User: I have two sequences and want to learn what makes the second a better binder of the first. The target is a GCN5-related N-acetyltransferase from Cyanobacteriota, possibly one domain of it.
Target: MTEWLEGYRLDRGSGGTKERDRLLDFMQQTYAELFPGGEFSYLENAIARFFSPETPLWWVQKSDETHWNPVAGLWLGSAIDQGTGARQAHILLLYVMPDHRRKGIGEALVRYAETWAKSRGDRQIGLQVFETNLPALGLYRTLGYETQSRWMTKSIDPAE
Starting binder, a 64-residue minibinder: MNYIFEKEFKVNGKKYILRVDEEGYASVTDENGEEIEDIFPKDQKFSKEMIPLIWYLVQFYLMQ

Here is the predicted structure of the unmutated complex.
């Protein structure tokens, strides 16, 4: 099926250099939106180090697009549920370009990730989302995701 | 040595500790205290905001 969502198609990535460059771009856009003025130079190295056939990519394009020009991406991997020790699926990145948001792409990508997780026998899918990412929090809550834990910090002065 | 992050985790039944120091350098040690080499690029520093990402990437790396 070439049309996964009306007006869009979902394609499995091959993981080539052009795709890894686009993944880097999407990750940088994600973090820049969340942390304006932040430094994210490590992202290129993280992709180079950790990307593998076991962390597959999917790309969303408009159905009428004739050249490779993704407007959204999904990068999946695995993690260990620290409470049970079981492998679970993990959403490493879900990014939708601003002009294509609020068209159902995000929900469709999450549901696809859930199908992928189930197809390989996982009983859980997880992700990490910053508290300031209100649109993503809303999406995941609507789709039935529950907070498993909280990553909490407090700024303190150095000891004298 | 002061750490901005230190957390124990398990992969395939083995214990590890991920640490990030005040300068942003990360390390992973196994249950014998021996560092797992080559997980992170040489001289790579991580900001606090990126620690949750590397937490999951390290787990995946060790699952291989």
């Amino acid at each position: 099926m070439t049309e996964w969502l009306e007006g869009y198609r979902l394609d499995r990535g091959s993981g080539g250099t052009k795709e890894r460059d686009r993944l880097l771009d999407f990750m940088q856009q994600t973090y820049a939106e969340l942390f304006p003025g932040g430094e994210f130079s490590y992202l290129e190295n993280a992709i180079a180090r950790f990307f593998s056939p076991e962390t597959p990519l999917w790309w969303v394009q408009k159905s009428d697009e004739t050249h490779w020009n993704p407007v959204a991406g999904l990068w999946l991997g695995s993690a260990i549920d620290q409470g049970t020790g079981a492998r679970q699926a993990h959403i490493l990145l879900l990014y939708v370009m601003p002009d294509h948001r609020r068209k159902g792409i995000g929900e469709a990508l999450v549901r696809y990730a859930e199908t992928w997780a189930k197809s390989r026998g996982d009983r859980q899918i997880g992700l990490q989302v910053f508290e300031t990412n209100l649109p993503a929090l809303g999406l995941y809550r609507t789709l039935g995701y529950e907070t498993q834990s909280r990553w909490m910090t407090k700024s303190i002065d150095p000891a004298e | 040595m002061n750490y901005i992050f230190e957390k124990e985790f398990k992969v395939n039944g083995k214990k590890y500790i991920l640490r990030v120091d005040e300068e942003g350098y990360a390390s992973v040690t196994d249950e014998n205290g021996e560092e797992i080499e080559d997980i992170f690029p040489k001289d790579q520093k991580f900001s606090k905001e990126m620690i949750p990402l590397i937490w999951y990437l390290v787990q995946f790396y060790l699952m291989q």
Where on the target does the binder sit?

Advisor: On a mixed surface. Helices supply the target's M27, Y31, Y42, N45, R49 and F50; strands supply W75, S78, A79, I80, R87, H90 and L92; loops add F35, E54, T55, Q82, Q128, W151 and T153. The binder covers it with strand 1 (F5, K10), a loop (D38 to S47) and a long helix from K48 onward. In that helix, Y56 lies on target A79, H90 and Q128, F60 on target E54, T55 and S78, and M63 on target S78, A79, I80 and R87. Everything here is computed, not measured: the structures are models, and each verdict on binding comes from how a structure prediction model scores that variant's interface. Each trial is compared with the working design, meaning the best so far.

User: The first trial makes three substitutions: Q to A at position 44 in the loop, and E to K at 49 and Y to R at 56 in the helix. Would this variant be preferred over the working design for engaging the target?

Advisor: No, the working design is predicted to bind better, so it stays. Before, Q44 packs on target Y42 and hydrogen-bonds to target N45, E49 rests on target F35, and Y56 covers A79, H90 and Q128. None of the three replacements settles into a reliable position in the model. Trading an aromatic ring for a charged chain at 56 may cost packing, but the trial can't separate the three.

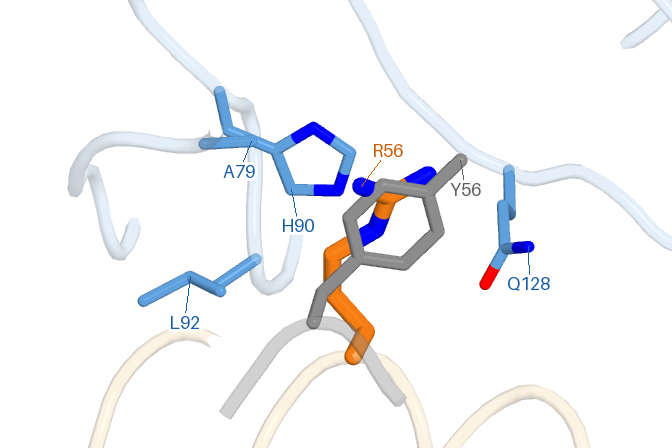
Y to R at position 56, old side chain gray and new one orange, with target residues A79, H90, L92 and Q128 in blue. The close-ups each come from a single predicted structure, whose polar contacts are dashed; the text goes by what most predictions agree on, which may be fewer bonds.

User: Next, S to G at position 47, in the loop just before the helix. Good or bad for binding?

Advisor: Neither good nor bad, by prediction; the working design stays. S47 makes only a marginal contact with target E39, and G47 makes no lasting one. The binder's Y61 also loses its hydrogen bond to target R49. With so little resting on this side chain, a near-neutral result is unsurprising.

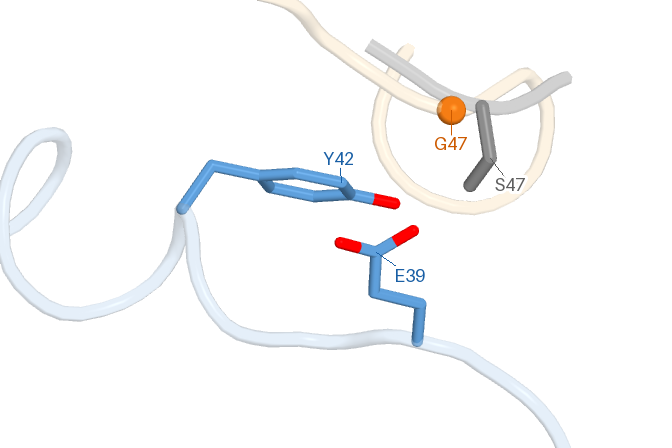
S to G at position 47, with target residues E39 and Y42.

User: Now I to L at 39 in the loop, with M to I at 50 and P to M at 52 in the helix. Is this variant a poorer binder than the working design?

Advisor: No, it is predicted to be a better one, and it becomes the working design with L39, I50 and M52. I39 has a backbone hydrogen bond to target R49; L39 instead packs on target F50. Position 50 keeps its contact with target Y31 and Y42 and trades F40 for L43. M52 still covers Q128 and W151, as P52 does. All three new side chains are nonpolar and face largely nonpolar or aromatic neighbors, which may suit them, but the gain belongs to the set.

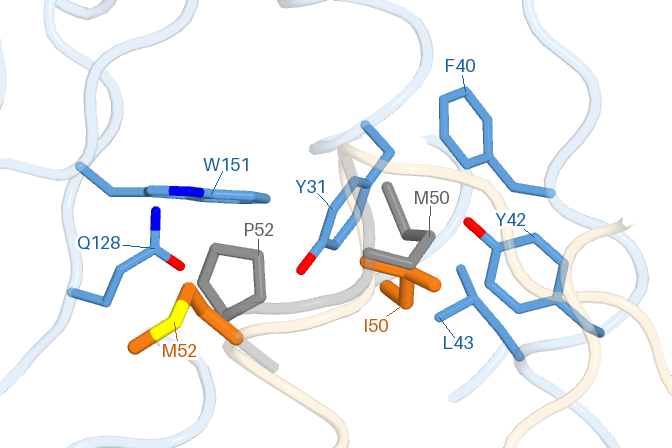
M to I at position 50 and P to M at position 52, with target residues Y31, F40, Y42, L43, Q128 and W151.

User: The next trial changes one residue: F to S at position 60, late in the helix. Would it be preferred over the working design?

Advisor: Yes, it is predicted to bind better by a wide margin, and S60 is carried forward. F60 packs on target E54, T55 and S78. S60 gives up that bulk, and its side chain hydrogen-bonds to the backbone of target S78. Elsewhere, the binder's F40 now reaches target F50, K48 bonds to T153 and L53 packs on M27. A likely reason is that a small polar residue suits this polar spot better than a large ring.

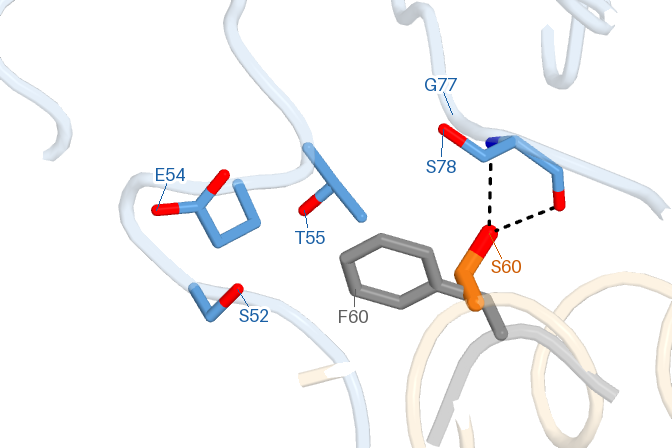
F to S at position 60, with target residues S52, E54, T55, G77 and S78.

User: K to I at position 10, in strand 1. Good or bad?

Advisor: Neither, by prediction, and K10 stays. The contact here is a hydrogen bond from the binder's backbone to target Q82, and I10 keeps it. Since the side chain isn't what makes that bond, swapping it probably matters little.

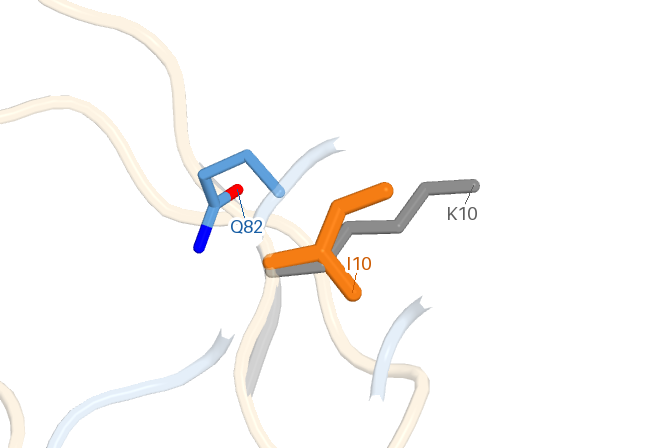
K to I at position 10, with target residue Q82.

User: Position 10 again, this time K to E, together with M to R at 52 in the helix. Is this variant a poorer binder?

Advisor: Yes, it is predicted to be poorer, so the working design holds. E10 keeps the backbone bond to target Q82, and R52 still lies against Q128 and W151. What disappears is nearby: K48's hydrogen bond to target T153 and I51's packing on W151. Placing a charge at 52 beside an aromatic residue may be unfavorable, though E10 could contribute too.

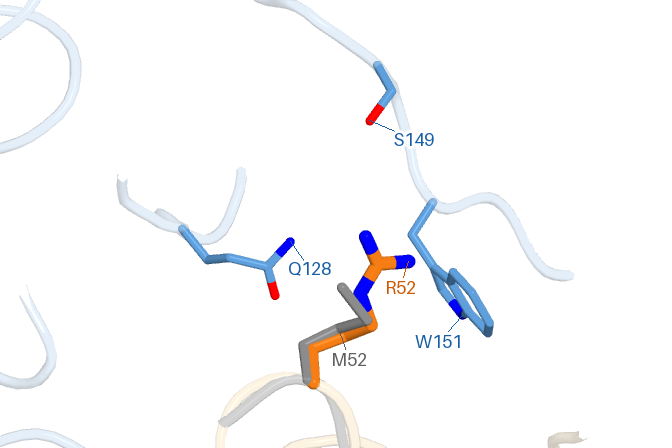
M to R at position 52, with target residues Q128, S149 and W151.

User: E to F at position 49, near the start of the helix. Would it be preferred over the working design?

Advisor: No, the working design is predicted to bind better. Both E49 and F49 pack on target F35, so the extra aromatic surface brings no predicted benefit. The recorded loss is K48's bond to target T153, one residue along; that may be part of the cost.

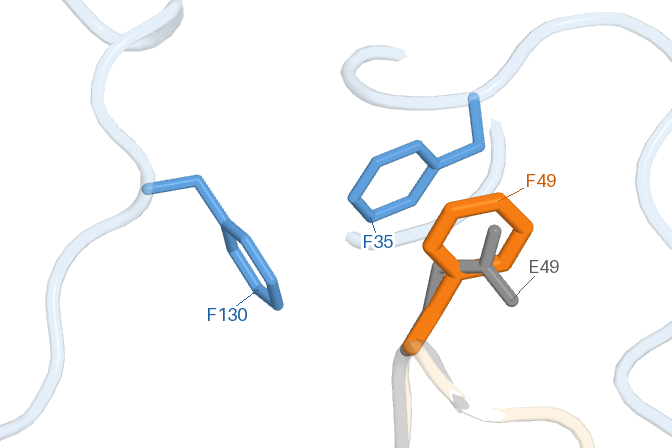
E to F at position 49, with target residues F35 and F130.

User: Two helix positions together: Y to K at 56 and Q to K at 59. Good or bad?

Advisor: Bad, and by a wide margin in the prediction; the working design stays. Y56 packs on target A79 and H90, while Q59 packs on A79 and its side chain hydrogen-bonds to the backbone of I80. Neither lysine finds a dependable place in the model. Losing an aromatic ring and a neutral polar group for two positive charges probably hurts, but the shares can't be divided.

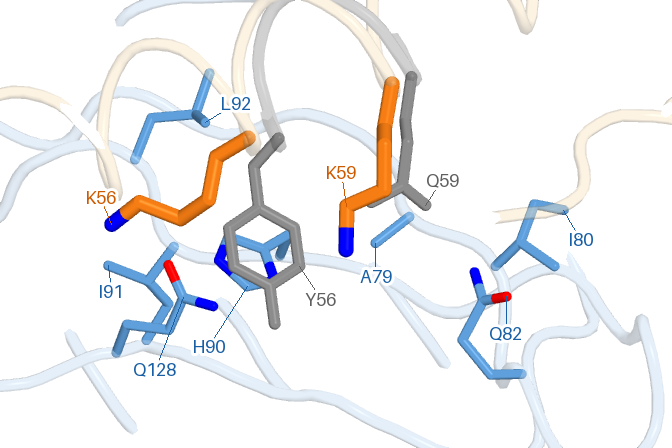
Y to K at position 56 and Q to K at position 59, with target residues A79, I80, Q82, H90, I91, L92 and Q128.

User: K to P at 45 in the loop, E to F at 49 and Y to F at 61 in the helix. Is this variant a poorer binder?

Advisor: Yes, a poorer one by prediction, and nothing is carried forward. Yet the listed contacts mostly grow. K45 only grazes target Y42, whereas P45 packs on it and gains a backbone hydrogen bond. F49 touches F40 as well as F35, and F61 adds R49 to F50. K48's bond to T153 is lost again. The contacts don't really explain the result, and more of them evidently need not mean a better prediction.

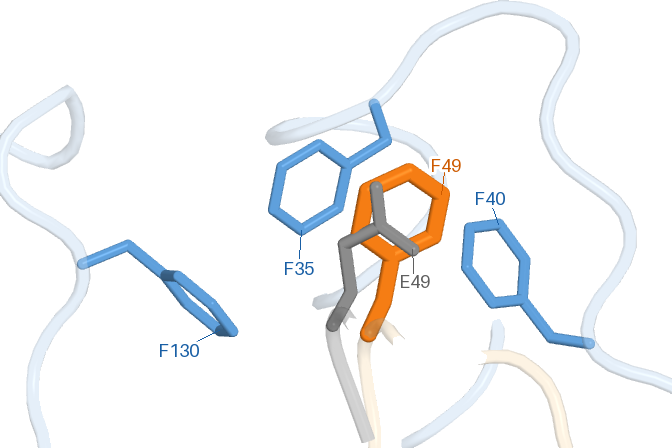
E to F at position 49, with target residues F35, F40 and F130.

User: K to I at 10 in the strand, D to E at 38 in the loop, and M to L at 63 near the helix's end. Would this be preferred?

Advisor: No; neither is predicted to bind better, so the working design stays. I10 keeps the backbone bond to target Q82. D38's backbone bond to target R49 fades to a slight contact at E38. L63 still packs on S78, A79 and I80 but lets go of R87. The nonpolar character at 63 is preserved, which may help explain the small net effect.

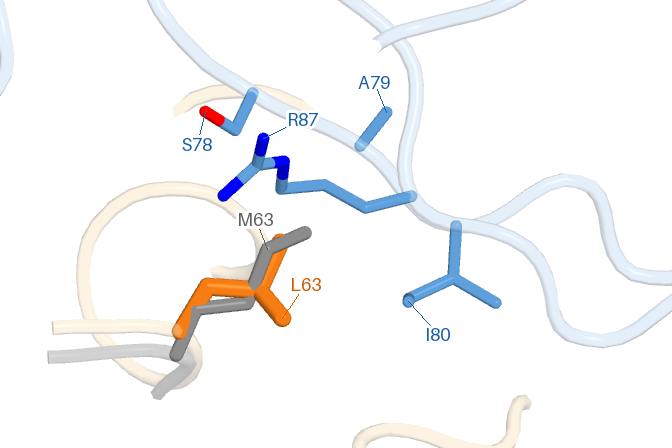
M to L at position 63, with target residues S78, A79, I80 and R87.

User: D to N at 38 and K to A at 45 in the loop, plus E to D at 49 in the helix. Good or bad?

Advisor: Bad, by prediction, and the working design stands. The direct contacts survive: N38 keeps its backbone bond to target R49, A45 still only brushes Y42, and D49 still packs on F35. K48 again loses its bond to T153. That is the only listed loss, and it can't be pinned on one substitution.

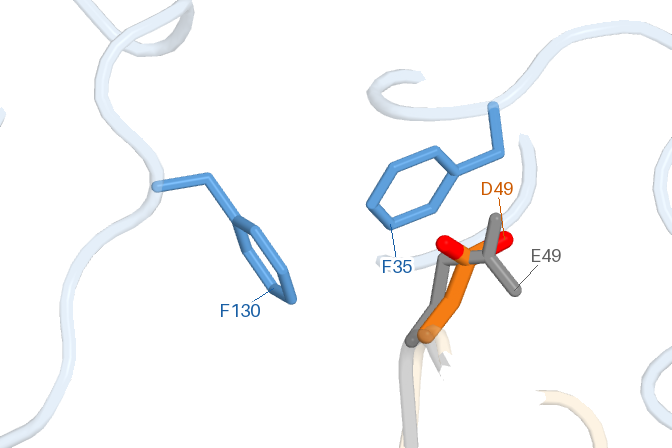
E to D at position 49, with target residues F35 and F130.

User: Two helix substitutions: W to Y at 55 and M to L at 63. Is this variant a poorer binder than the working design?

Advisor: No, it is predicted to be better, and Y55 and L63 join the working design. W55 packs on target Q82, while Y55 hardly meets it. L63 keeps S78, A79 and I80 and drops R87. Contacts shrink, so they don't explain the gain, and the pair shares the credit.

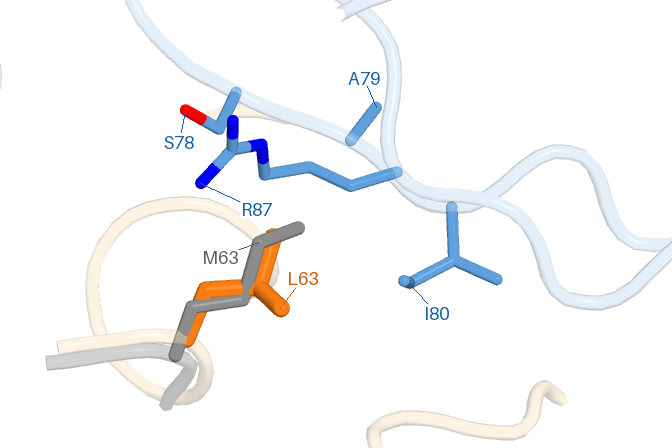
M to L at position 63, with target residues S78, A79, I80 and R87.

User: V to Y at position 58, mid-helix. Would it be preferred?

Advisor: No, the working design is predicted to bind better. Both V58 and Y58 pack on target F50. Around them, though, the binder's F40 loses F50 and Q44 loses its hydrogen bond to N45, while F9 gains Q82 and E49 gains F130. The larger side chain may be disturbing its neighbors.

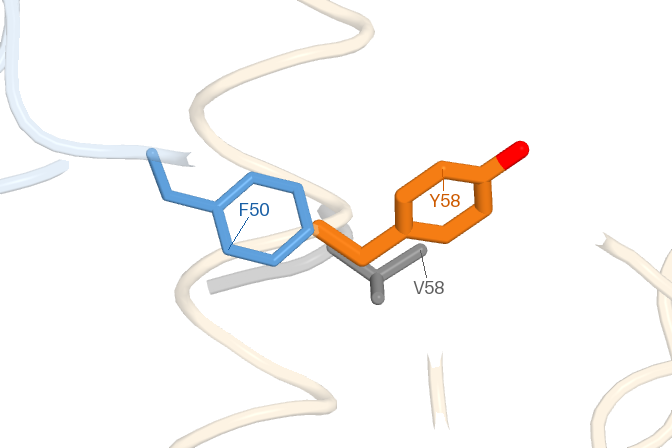
V to Y at position 58, with target residue F50.

User: Back to position 60, now S to L. Good or bad?

Advisor: Bad, by a wide margin in the prediction, so S60 stays. S60 hydrogen-bonds to target S78 through both its backbone and its side chain. L60 packs on T55 and S78 without those bonds, and contacts by V11, F40 and L57 also drop away. Leucine's side chain cannot hydrogen-bond, a plausible reason for the decline.

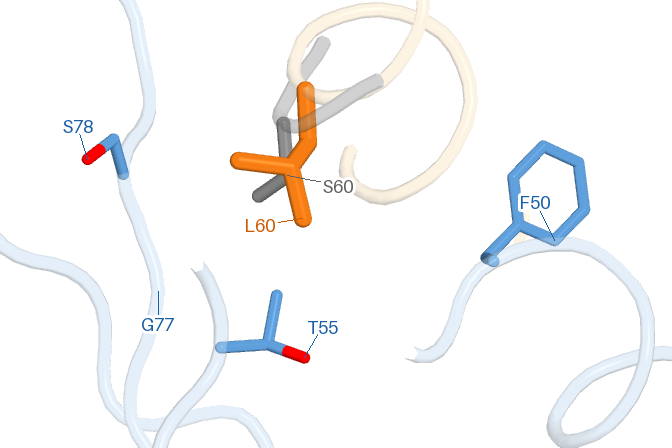
S to L at position 60, with target residues F50, T55, G77 and S78.

User: F to Y at both 40 and 46 in the loop, and L to R at 63 in the helix. Is this variant a poorer binder?

Advisor: Yes, far poorer by prediction; the working design is unchanged. Y40 still packs on target F50, and Y46 on Y42. L63 rests on S78, A79 and I80, whereas R63 keeps only I80 and comes near R87. Two positive charges close together would be expected to repel, though three substitutions share the result.

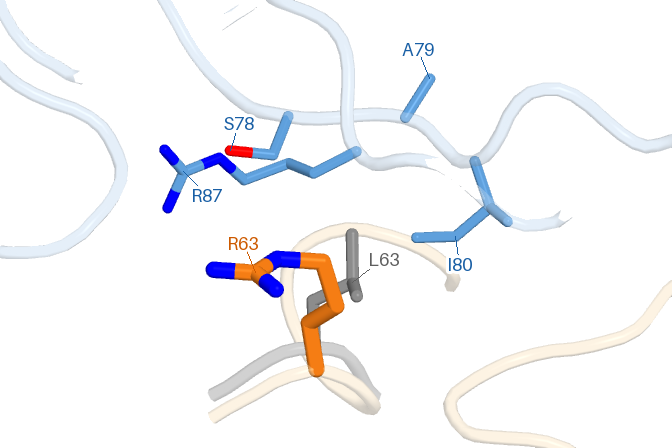
L to R at position 63, with target residues S78, A79, I80 and R87.

User: D to E at 38 and Q to L at 44 in the loop, with I to D at 51 in the helix. Would this be preferred?

Advisor: No, the working design is predicted to bind better. E38 retains the backbone bond to target R49. L44 packs on N45 but lacks Q44's hydrogen bond to it and its contact with Y42. I51 leaves W151, and D51 bonds to Y31 and Y42 instead. Swapping a nonpolar residue for a charged one beside W151 may be costly, but the trial doesn't isolate it.

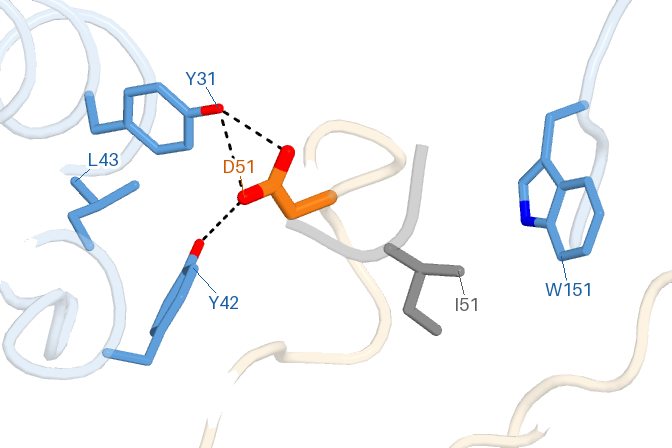
I to D at position 51, with target residues Y31, Y42, L43 and W151.

User: D to W at 38 and L to F at 39, both in the loop. Good or bad?

Advisor: Neither, by prediction, so D38 and L39 remain. W38 keeps the backbone bond to target R49, and F39 packs on F50 as L39 does, adding a backbone bond to R49. Meanwhile Q44 loses both Y42 and its hydrogen bond to N45, shifting toward A46. Gains and losses may roughly cancel.

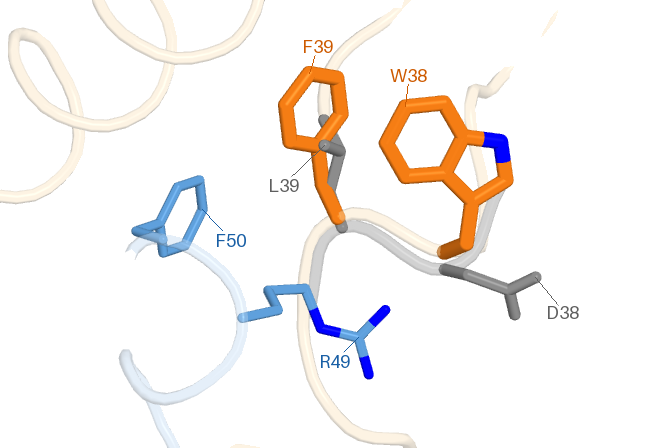
L to F at position 39 and D to W at position 38, with target residues R49 and F50.

User: So which design comes out best overall, and what does this target want from a binder?

Advisor: The best is the working design with L39, I50, M52, Y55, S60 and L63, predicted to bind far better than the start.
Final binder: MNYIFEKEFKVNGKKYILRVDEEGYASVTDENGEEIEDLFPKDQKFSKEIIMLIYYLVQSYLLQ

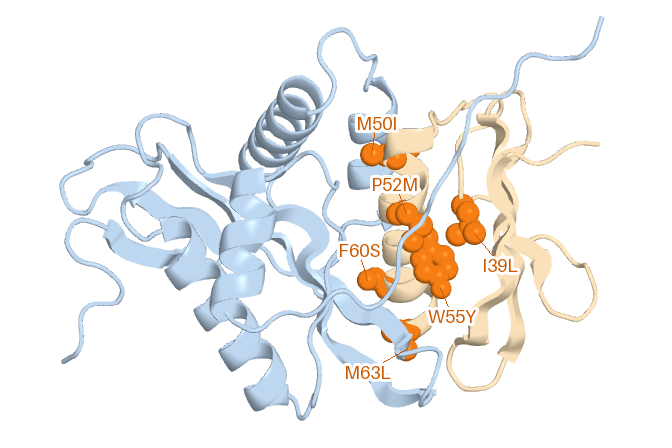
The whole final complex, target pale blue and binder pale orange, with the side chains that differ from the start as orange spheres.

User: And the lessons?

Advisor: The clearest is position 60, tested alone both ways: the predictions favor a small polar serine that bonds to target S78, and disfavor phenylalanine or leucine. Position 58 favors compact valine over tyrosine against target F50. At 49, keep glutamate: phenylalanine alone is predicted worse, and every other change there came in a losing group.

Other lessons are less certain because substitutions came together. Predictions favor nonpolar residues at 50, 51 and 52, near target Y31, Y42 and W151, and at 63, against S78, A79 and I80; charges at 51, 52 and 63 appear only in losing variants. Tyrosine at 56 and glutamine at 59 look worth keeping, as does glutamine at 44 for target Y42 and N45. Position 39 accepts leucine or phenylalanine beside F50.

Position 10 tolerates isoleucine because its contact comes from the backbone, and 47 tolerates glycine. Above all, avoid adding bulk or charge merely to gain contacts: several variants here kept or gained them and were still predicted to bind worse.